# Mutating a minibinder against ribosomal protein bS6

The binder covered a face of β-strands, edged by loops and a helix, on small ribosomal subunit protein bS6 from an unclassified Candidatus Omnitrophota bacterium. Hydrophobic side chains lined this face, with charged ones around its rim. The 63-residue minibinder met it with an N-terminal loop and its second helix.

Target sequence: MKKYEGLFILKPNLSDEEYGKLTAAVVEVITKNGGKVDGKEEMGTKDLAYPIKKEKKGRYFLVYFTAEPQSITAIERLYKINESVLRAVIFIHEVPA

Starting binder: GPPVFEFDPNAKSEKEAYDKGWKQLRDWVEEEFGDSDDLEEELGNYKQIFEIMFRRYLRRLAQ

Predicted starting complex, target first:
Amino acid sequence: MKKYEGLFILKPNLSDEEYGKLTAAVVEVITKNGGKVDGKEEMGTKDLAYPIKKEKKGRYFLVYFTAEPQSITAIERLYKINESVLRAVIFIHEVPA
Amino acid sequence: GPPVFEFDPNAKSEKEAYDKGWKQLRDWVEEEFGDSDDLEEELGNYKQIFEIMFRRYLRRLAQ
């Protein structure tokens, strides 16, 4: 298993209930594919360099997780089909020496 | 989606780590969006993501 961090740009202007369901769904994609969520961070709403799916802003959400490398493709595919996930980019989490 | 991304742990400088990392992501964007009218927009949005994550990577190294 490897450590990852996923940066998610989520649809802005959701109600608190809708946002809570969305972040729970983001986490569930990881856990249902055998991953373990190690931490989460709200980064707030930011202007996008260019609109994505007609949104000019995005709500940035960061997830630290541990997963098998072979599961990452399936995880990314599931985010791609979620209209409320504007972008998902996964980085290998580097630990300081 | 974009490739799973790794900062080079053997980079000799911040500039080298940045350049290698961004090249990896940029090359994928250029391949996926090639001659598309969306290329400039995709490059801009992915660069914004990269720079956020690069600053976080540097912060971790400083700890």

All structures and outcomes here were computed, and none was checked by experiment. Each round mutated the running best binder and was judged against it.

## Round 1: Pro2Lys/Glu42Trp/Arg56Tyr

Binder Pro2 rested on target Val89, and binder Glu42 and Arg56 formed salt bridges with target Arg87 and Glu41, respectively. The modelled interaction got much weaker. Lys2 lay against target Glu76, Trp42 packed on target Arg87, and Tyr56 hydrogen-bonded to target Glu41. Losing both bridges was a plausible cause.

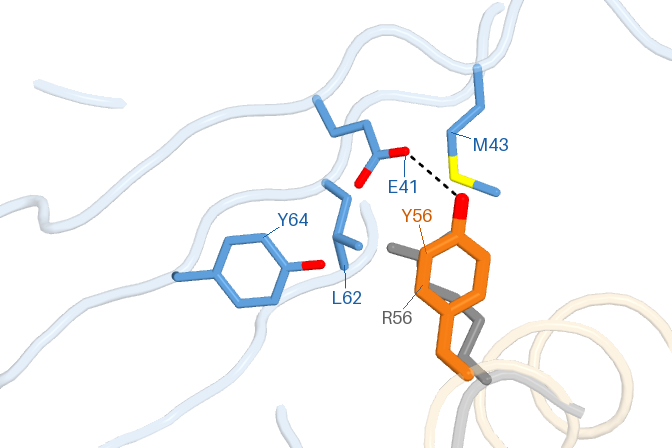
Arg56Tyr near target Glu41, Met43, Leu62 and Tyr64, with the old side chain gray, the new one orange and target residues blue. Only one of the repeated predictions is pictured each time, with dashes for its possible hydrogen bonds; the discussion ignores those that don't recur across predictions.

## Round 2: Glu42Met/Ile49Tyr/Arg60Gln

In helix 2, Glu42 paired with target Arg87, Arg60 paired with target Glu5, and Ile49 covered target Leu7, Ile9, Val89 and Phe91. The set was predicted to be strongly deleterious. Both salt bridges vanished, and Tyr49 touched target Arg87 instead of Phe91. Lost charge pairing or the bulkier ring could have been responsible.

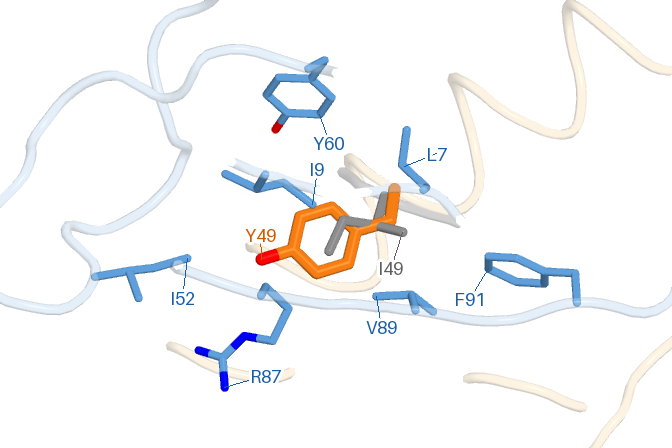
Ile49Tyr near target Leu7, Ile9, Arg87, Val89 and Phe91.

## Round 3: Asn45Val/Tyr57His

Binder Asn45 hydrogen-bonded to the backbone of target Ala49 and Tyr50, while binder Tyr57 leaned on target Glu94. The pair underperformed in silico. Val45 only packed on target Ile52, and His57 had no steady partner. Valine's side chain cannot hydrogen-bond, which may have contributed.

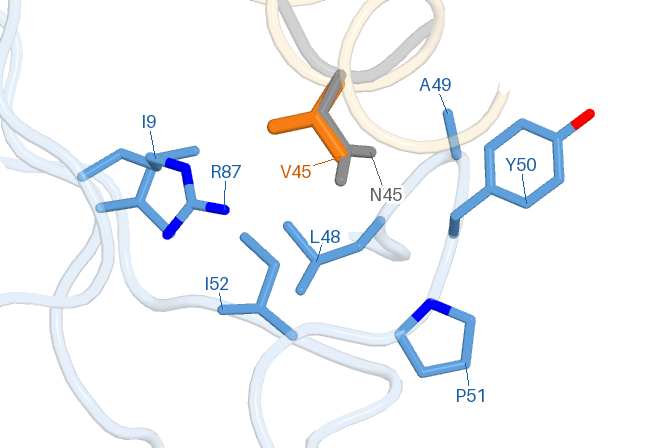
Asn45Val near target Ala49, Tyr50 and Ile52.

## Round 4: Glu41Gln

Binder Glu41 packed on target Tyr50. The mutation was predicted to be neutral and was not kept. Glutamine made the same contact, suggesting that the charge mattered little.

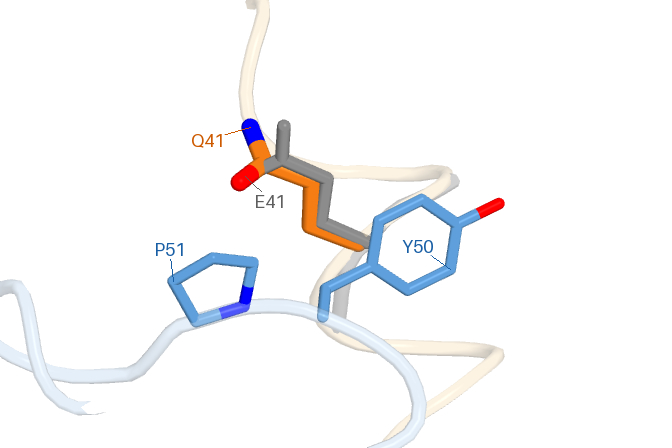
Glu41Gln beside target Tyr50 and Pro51.

## Round 5: Phe5Tyr/Ile49Lys

Binder Phe5 packed on target Phe91 and made backbone hydrogen bonds with target Ile90 and Ile92. Binder Ile49 sat on the hydrophobic patch around target Leu7. These mutations were predicted to be severely damaging, and the complex could not be modelled reliably. Burying lysine's charge was a likely problem, although Tyr5 was not tested separately.

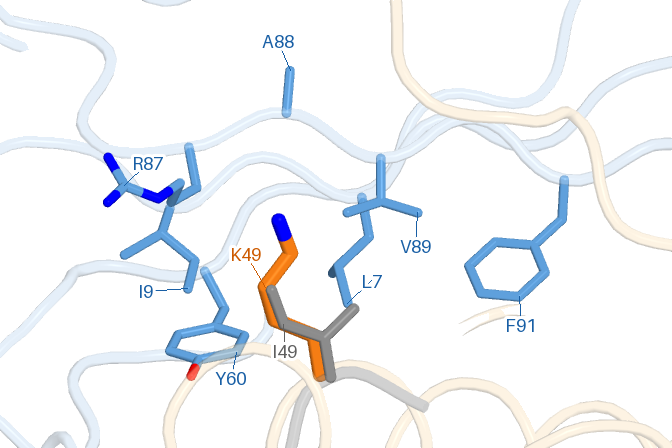
Ile49Lys near target Leu7, Ile9, Val89 and Phe91.

## Round 6: Met53Tyr

In helix 2, Met53 touched target Glu5, Leu7, Leu62 and Phe91. Tyrosine was computed to be unfavorable. It hydrogen-bonded to the backbone of target Leu7 and Val89 but left Leu62, and binder Phe5 lost its bond to target Ile90. The rigid ring may have displaced the neighboring loop.

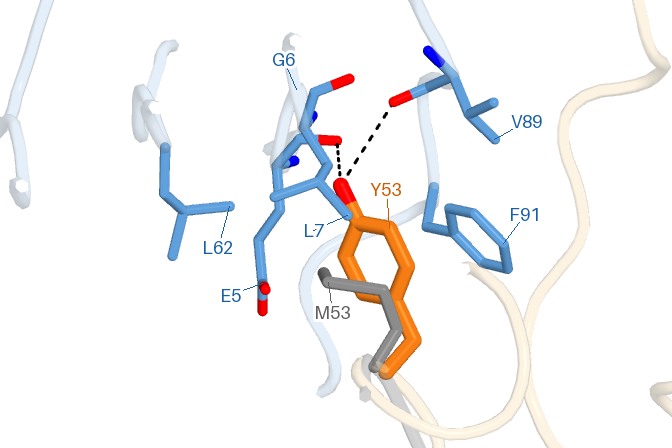
Met53Tyr among target Glu5, Leu7, Leu62, Val89 and Phe91.

## Round 7: Glu14Pro/Ile52Leu

Glu14, in helix 1, had no lasting target contact, and binder Ile52 packed on target Tyr60. The modelled interaction got stronger, making this the running best. Leu52 kept that contact and added target Leu7 and Met43. Its different branching probably suited this hydrophobic spot, though Pro14, still away from the target, may have helped indirectly.

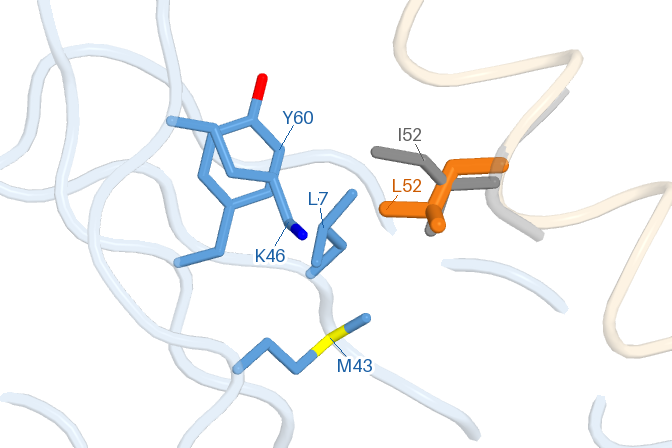
Ile52Leu near target Leu7, Met43, Lys46 and Tyr60.

## Round 8: Val4Ser

In the binder's loop, Val4 nestled among target Tyr4, Ile72, Ile90 and Ile92. Serine underperformed badly in silico. It retained only target Tyr4 and Ile90, and binder Phe5 lost a backbone hydrogen bond. Valine's nonpolar bulk apparently anchored the loop.

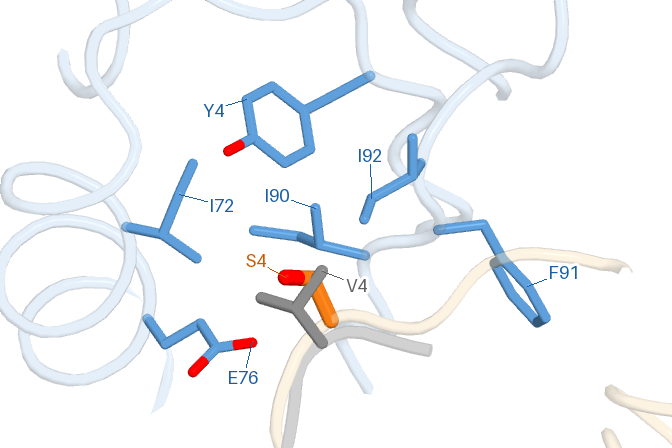
Val4Ser among target Tyr4, Ile72, Ile90 and Ile92.

## Round 9: Pro3Lys/Asn45Trp/Phe50Tyr

Binder Pro3 and Phe50 grazed target Ile90 and Phe91, respectively, while binder Asn45 bonded to the target's loop backbone. The trio was computed to be highly unfavorable. Lys3 remained peripheral, Tyr50 of the binder packed on target Phe91, and Trp45 spread across the target loop but lost the bond to Ala49. The extra packing may not have repaid that loss.

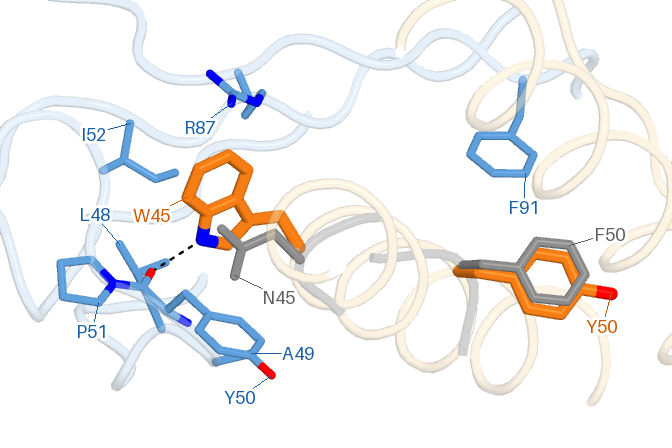
Asn45Trp and Phe50Tyr near target Ala49, Tyr50, Pro51, Ile52 and Phe91.

## Round 10: Asp8Glu/Gly44Asp

Binder Asp8 brushed target Glu94, and binder Gly44 skimmed target Ala49 and Tyr50. The modelled interaction got weaker. Glu8 had no stable contact, Asp44 hardly reached target Ala49, and binder Phe5 slipped off target Val89. These small shifts offered no clear explanation.

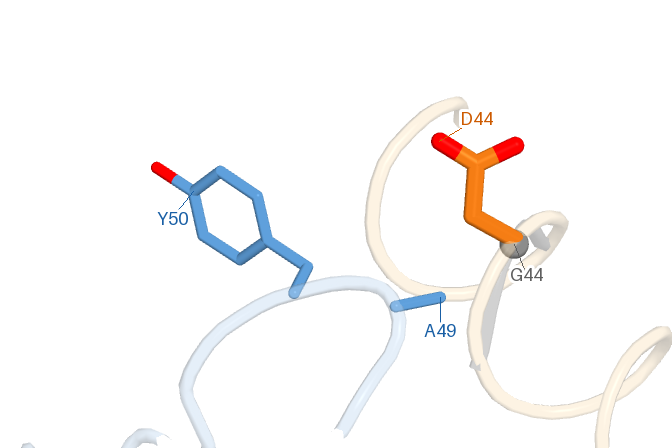
Gly44Asp beside target Ala49 and Tyr50.

## Round 11: Phe33Tyr

Phe33, in helix 1, made no steady contact with the target. Tyrosine was predicted to be tolerated, without a gain, and was not adopted. It too stayed clear of the interface.

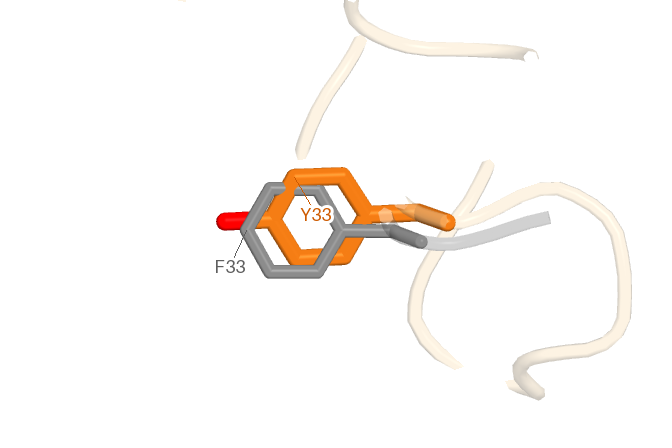
Phe33Tyr, with no target residue close enough to draw.

## Round 12: Met53Ile

Binder Met53 still lay on target Glu5, Leu7, Leu62 and Phe91. Isoleucine was predicted to be beneficial and entered the running best. It packed on target Leu7, Val89 and Phe91, a wholly hydrophobic set that may have suited it in this background.

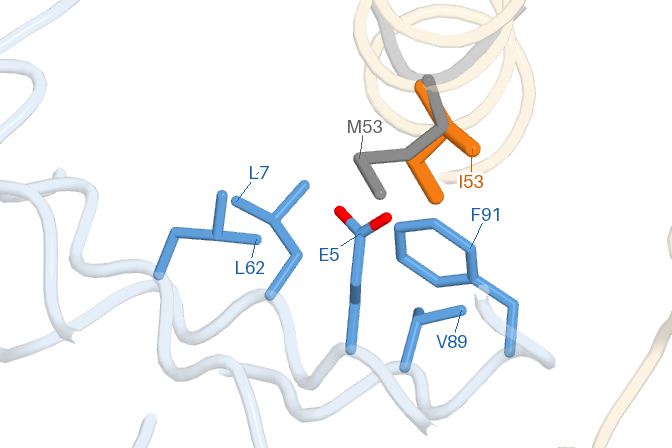
Met53Ile among target Glu5, Leu7, Leu62, Val89 and Phe91.

## Round 13: Gly1Asn

The binder's N-terminal Gly1 lightly touched target Glu76 and Lys80. Asparagine was predicted to be deleterious. It also brushed target Tyr79, Arg87 and Ala88, but such faint contacts did not explain the result.

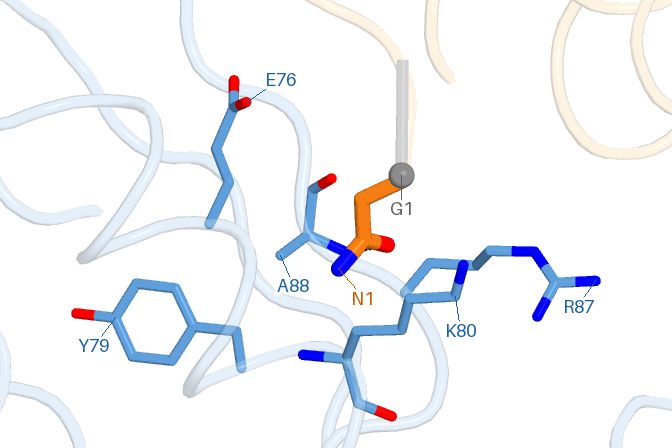
Gly1Asn near target Glu76, Tyr79, Lys80, Arg87 and Ala88.

## Round 14: Phe5Trp/Asn45Ser

Binder Phe5 packed on target Val89 and Phe91 and paired with the backbone of target Ile90 and Ile92. Binder Asn45 bonded to target Ala49 and Tyr50. The modelled interaction weakened sharply. Trp5 kept the packing but lost the bond to target Ile90, and Ser45 made neither of asparagine's bonds. Both anchors probably loosened.

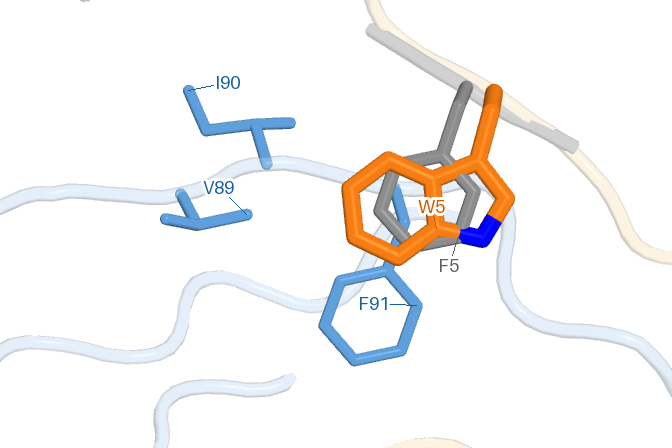
Phe5Trp against target Val89, Ile90 and Phe91.

## Round 15: Tyr46Leu/Leu52His

Binder Tyr46 covered target Arg87 and Val89, and binder Leu52 touched target Leu7, Met43, Lys46 and Tyr60. The pair was predicted to be very damaging, and no trustworthy binding arrangement emerged. Removing an aromatic ring or putting polar histidine on a largely hydrophobic patch could each have hurt.

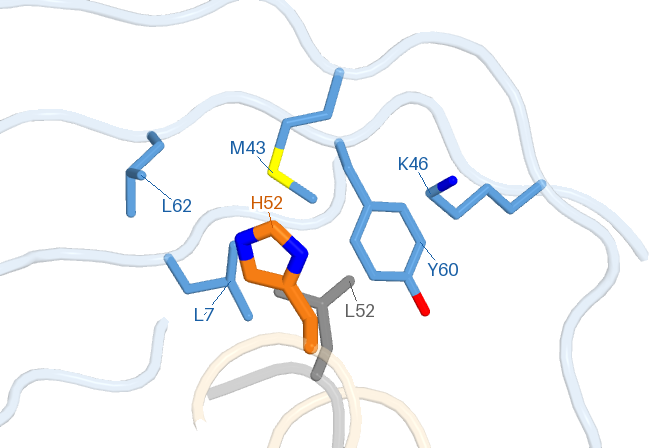
Leu52His near target Leu7, Met43, Lys46 and Tyr60.

## Round 16: Asn45Thr/Arg60Glu

Binder Asn45 held the target's loop backbone, and binder Arg60 formed a salt bridge with target Glu5. This variant underperformed by a wide margin in silico. Thr45 made only glancing contacts, while Glu60 placed a negative charge beside target Glu5. Repulsion likely compounded the loss of hydrogen bonds.

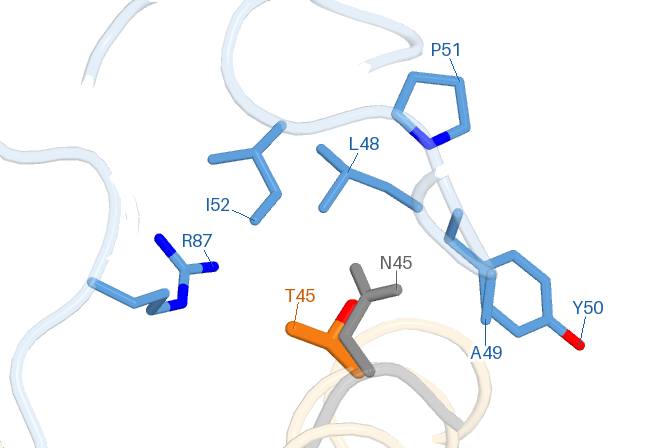
Asn45Thr near target Ala49, Tyr50, Ile52 and Arg87.

## Round 17: Gly1Asn/Leu25Val/Ile53Met

Binder Gly1 grazed target Glu76 and Lys80, Leu25 in helix 1 lacked steady target contact, and binder Ile53 packed on target Leu7, Val89 and Phe91. The combination outperformed the running best in silico and replaced it. Asn1 packed on target Glu76 and Lys80, Met53 regained target Glu5 and Leu62, and binder Phe7 and Phe50 settled on target Phe91. Val25 stayed off the interface.

Earlier, Asn1 alone had been computed to be unfavorable, and isoleucine had beaten methionine at position 53. Val25 may have adjusted the binder's own packing and changed those preferences, but it was never tested alone.

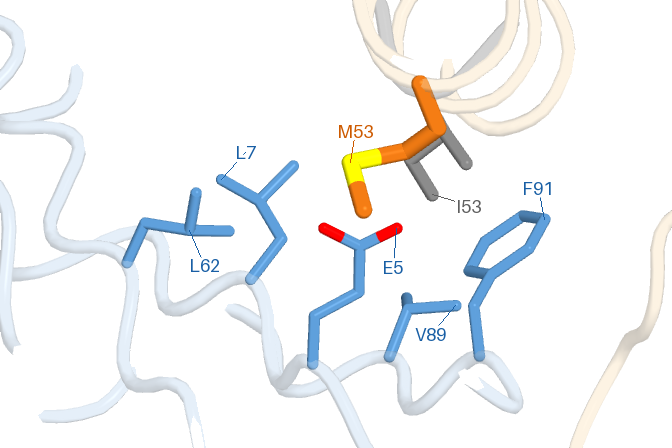
Ile53Met among target Glu5, Leu7, Leu62, Val89 and Phe91.

## The final design

The best design came from round 17 and carried Gly1Asn/Glu14Pro/Leu25Val/Ile52Leu, with position 53 back at methionine. It far outperformed the starting binder in silico, and its interface was modelled with confidence.

Final binder: NPPVFEFDPNAKSPKEAYDKGWKQVRDWVEEEFGDSDDLEEELGNYKQIFELMFRRYLRRLAQ

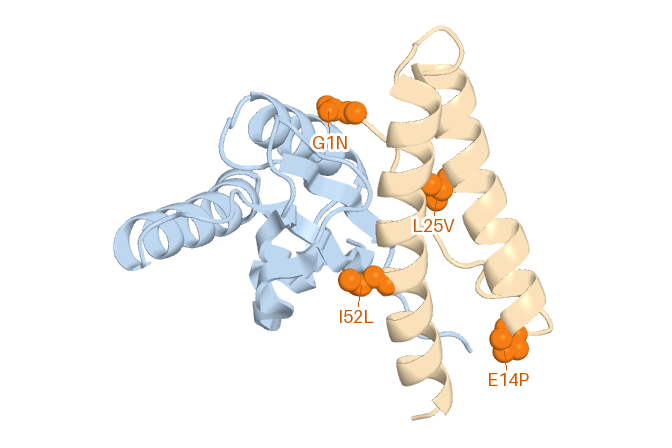
The final complex, with the target pale blue, the binder pale orange and side chains that differ from the start as orange spheres.

## What this target wants

The predictions favored hydrophobic side chains of moderate size on the target's strands. Binder Val4 filled the site around target Ile72, Ile90 and Ile92, while binder Phe5 combined packing with backbone pairing. In helix 2, Ile49, Leu52 and either methionine or isoleucine at 53 covered the patch around target Leu7, with binder Tyr46 alongside on target Arg87 and Val89.

At the rim, the predictions favored binder Asn45 for hydrogen bonds to the target loop, Glu42 opposite target Arg87, and Arg56 and Arg60 opposite target Glu41 and Glu5. Much of this evidence came from combined mutations, so individual contributions remained uncertain.

The predictions argued against serine at binder position 4, tyrosine at 53, polar groups in the hydrophobic patch, and breaking or reversing the salt bridges. Added contacts alone did not ensure a predicted gain, and a mutation's effect could depend on the rest of the binder.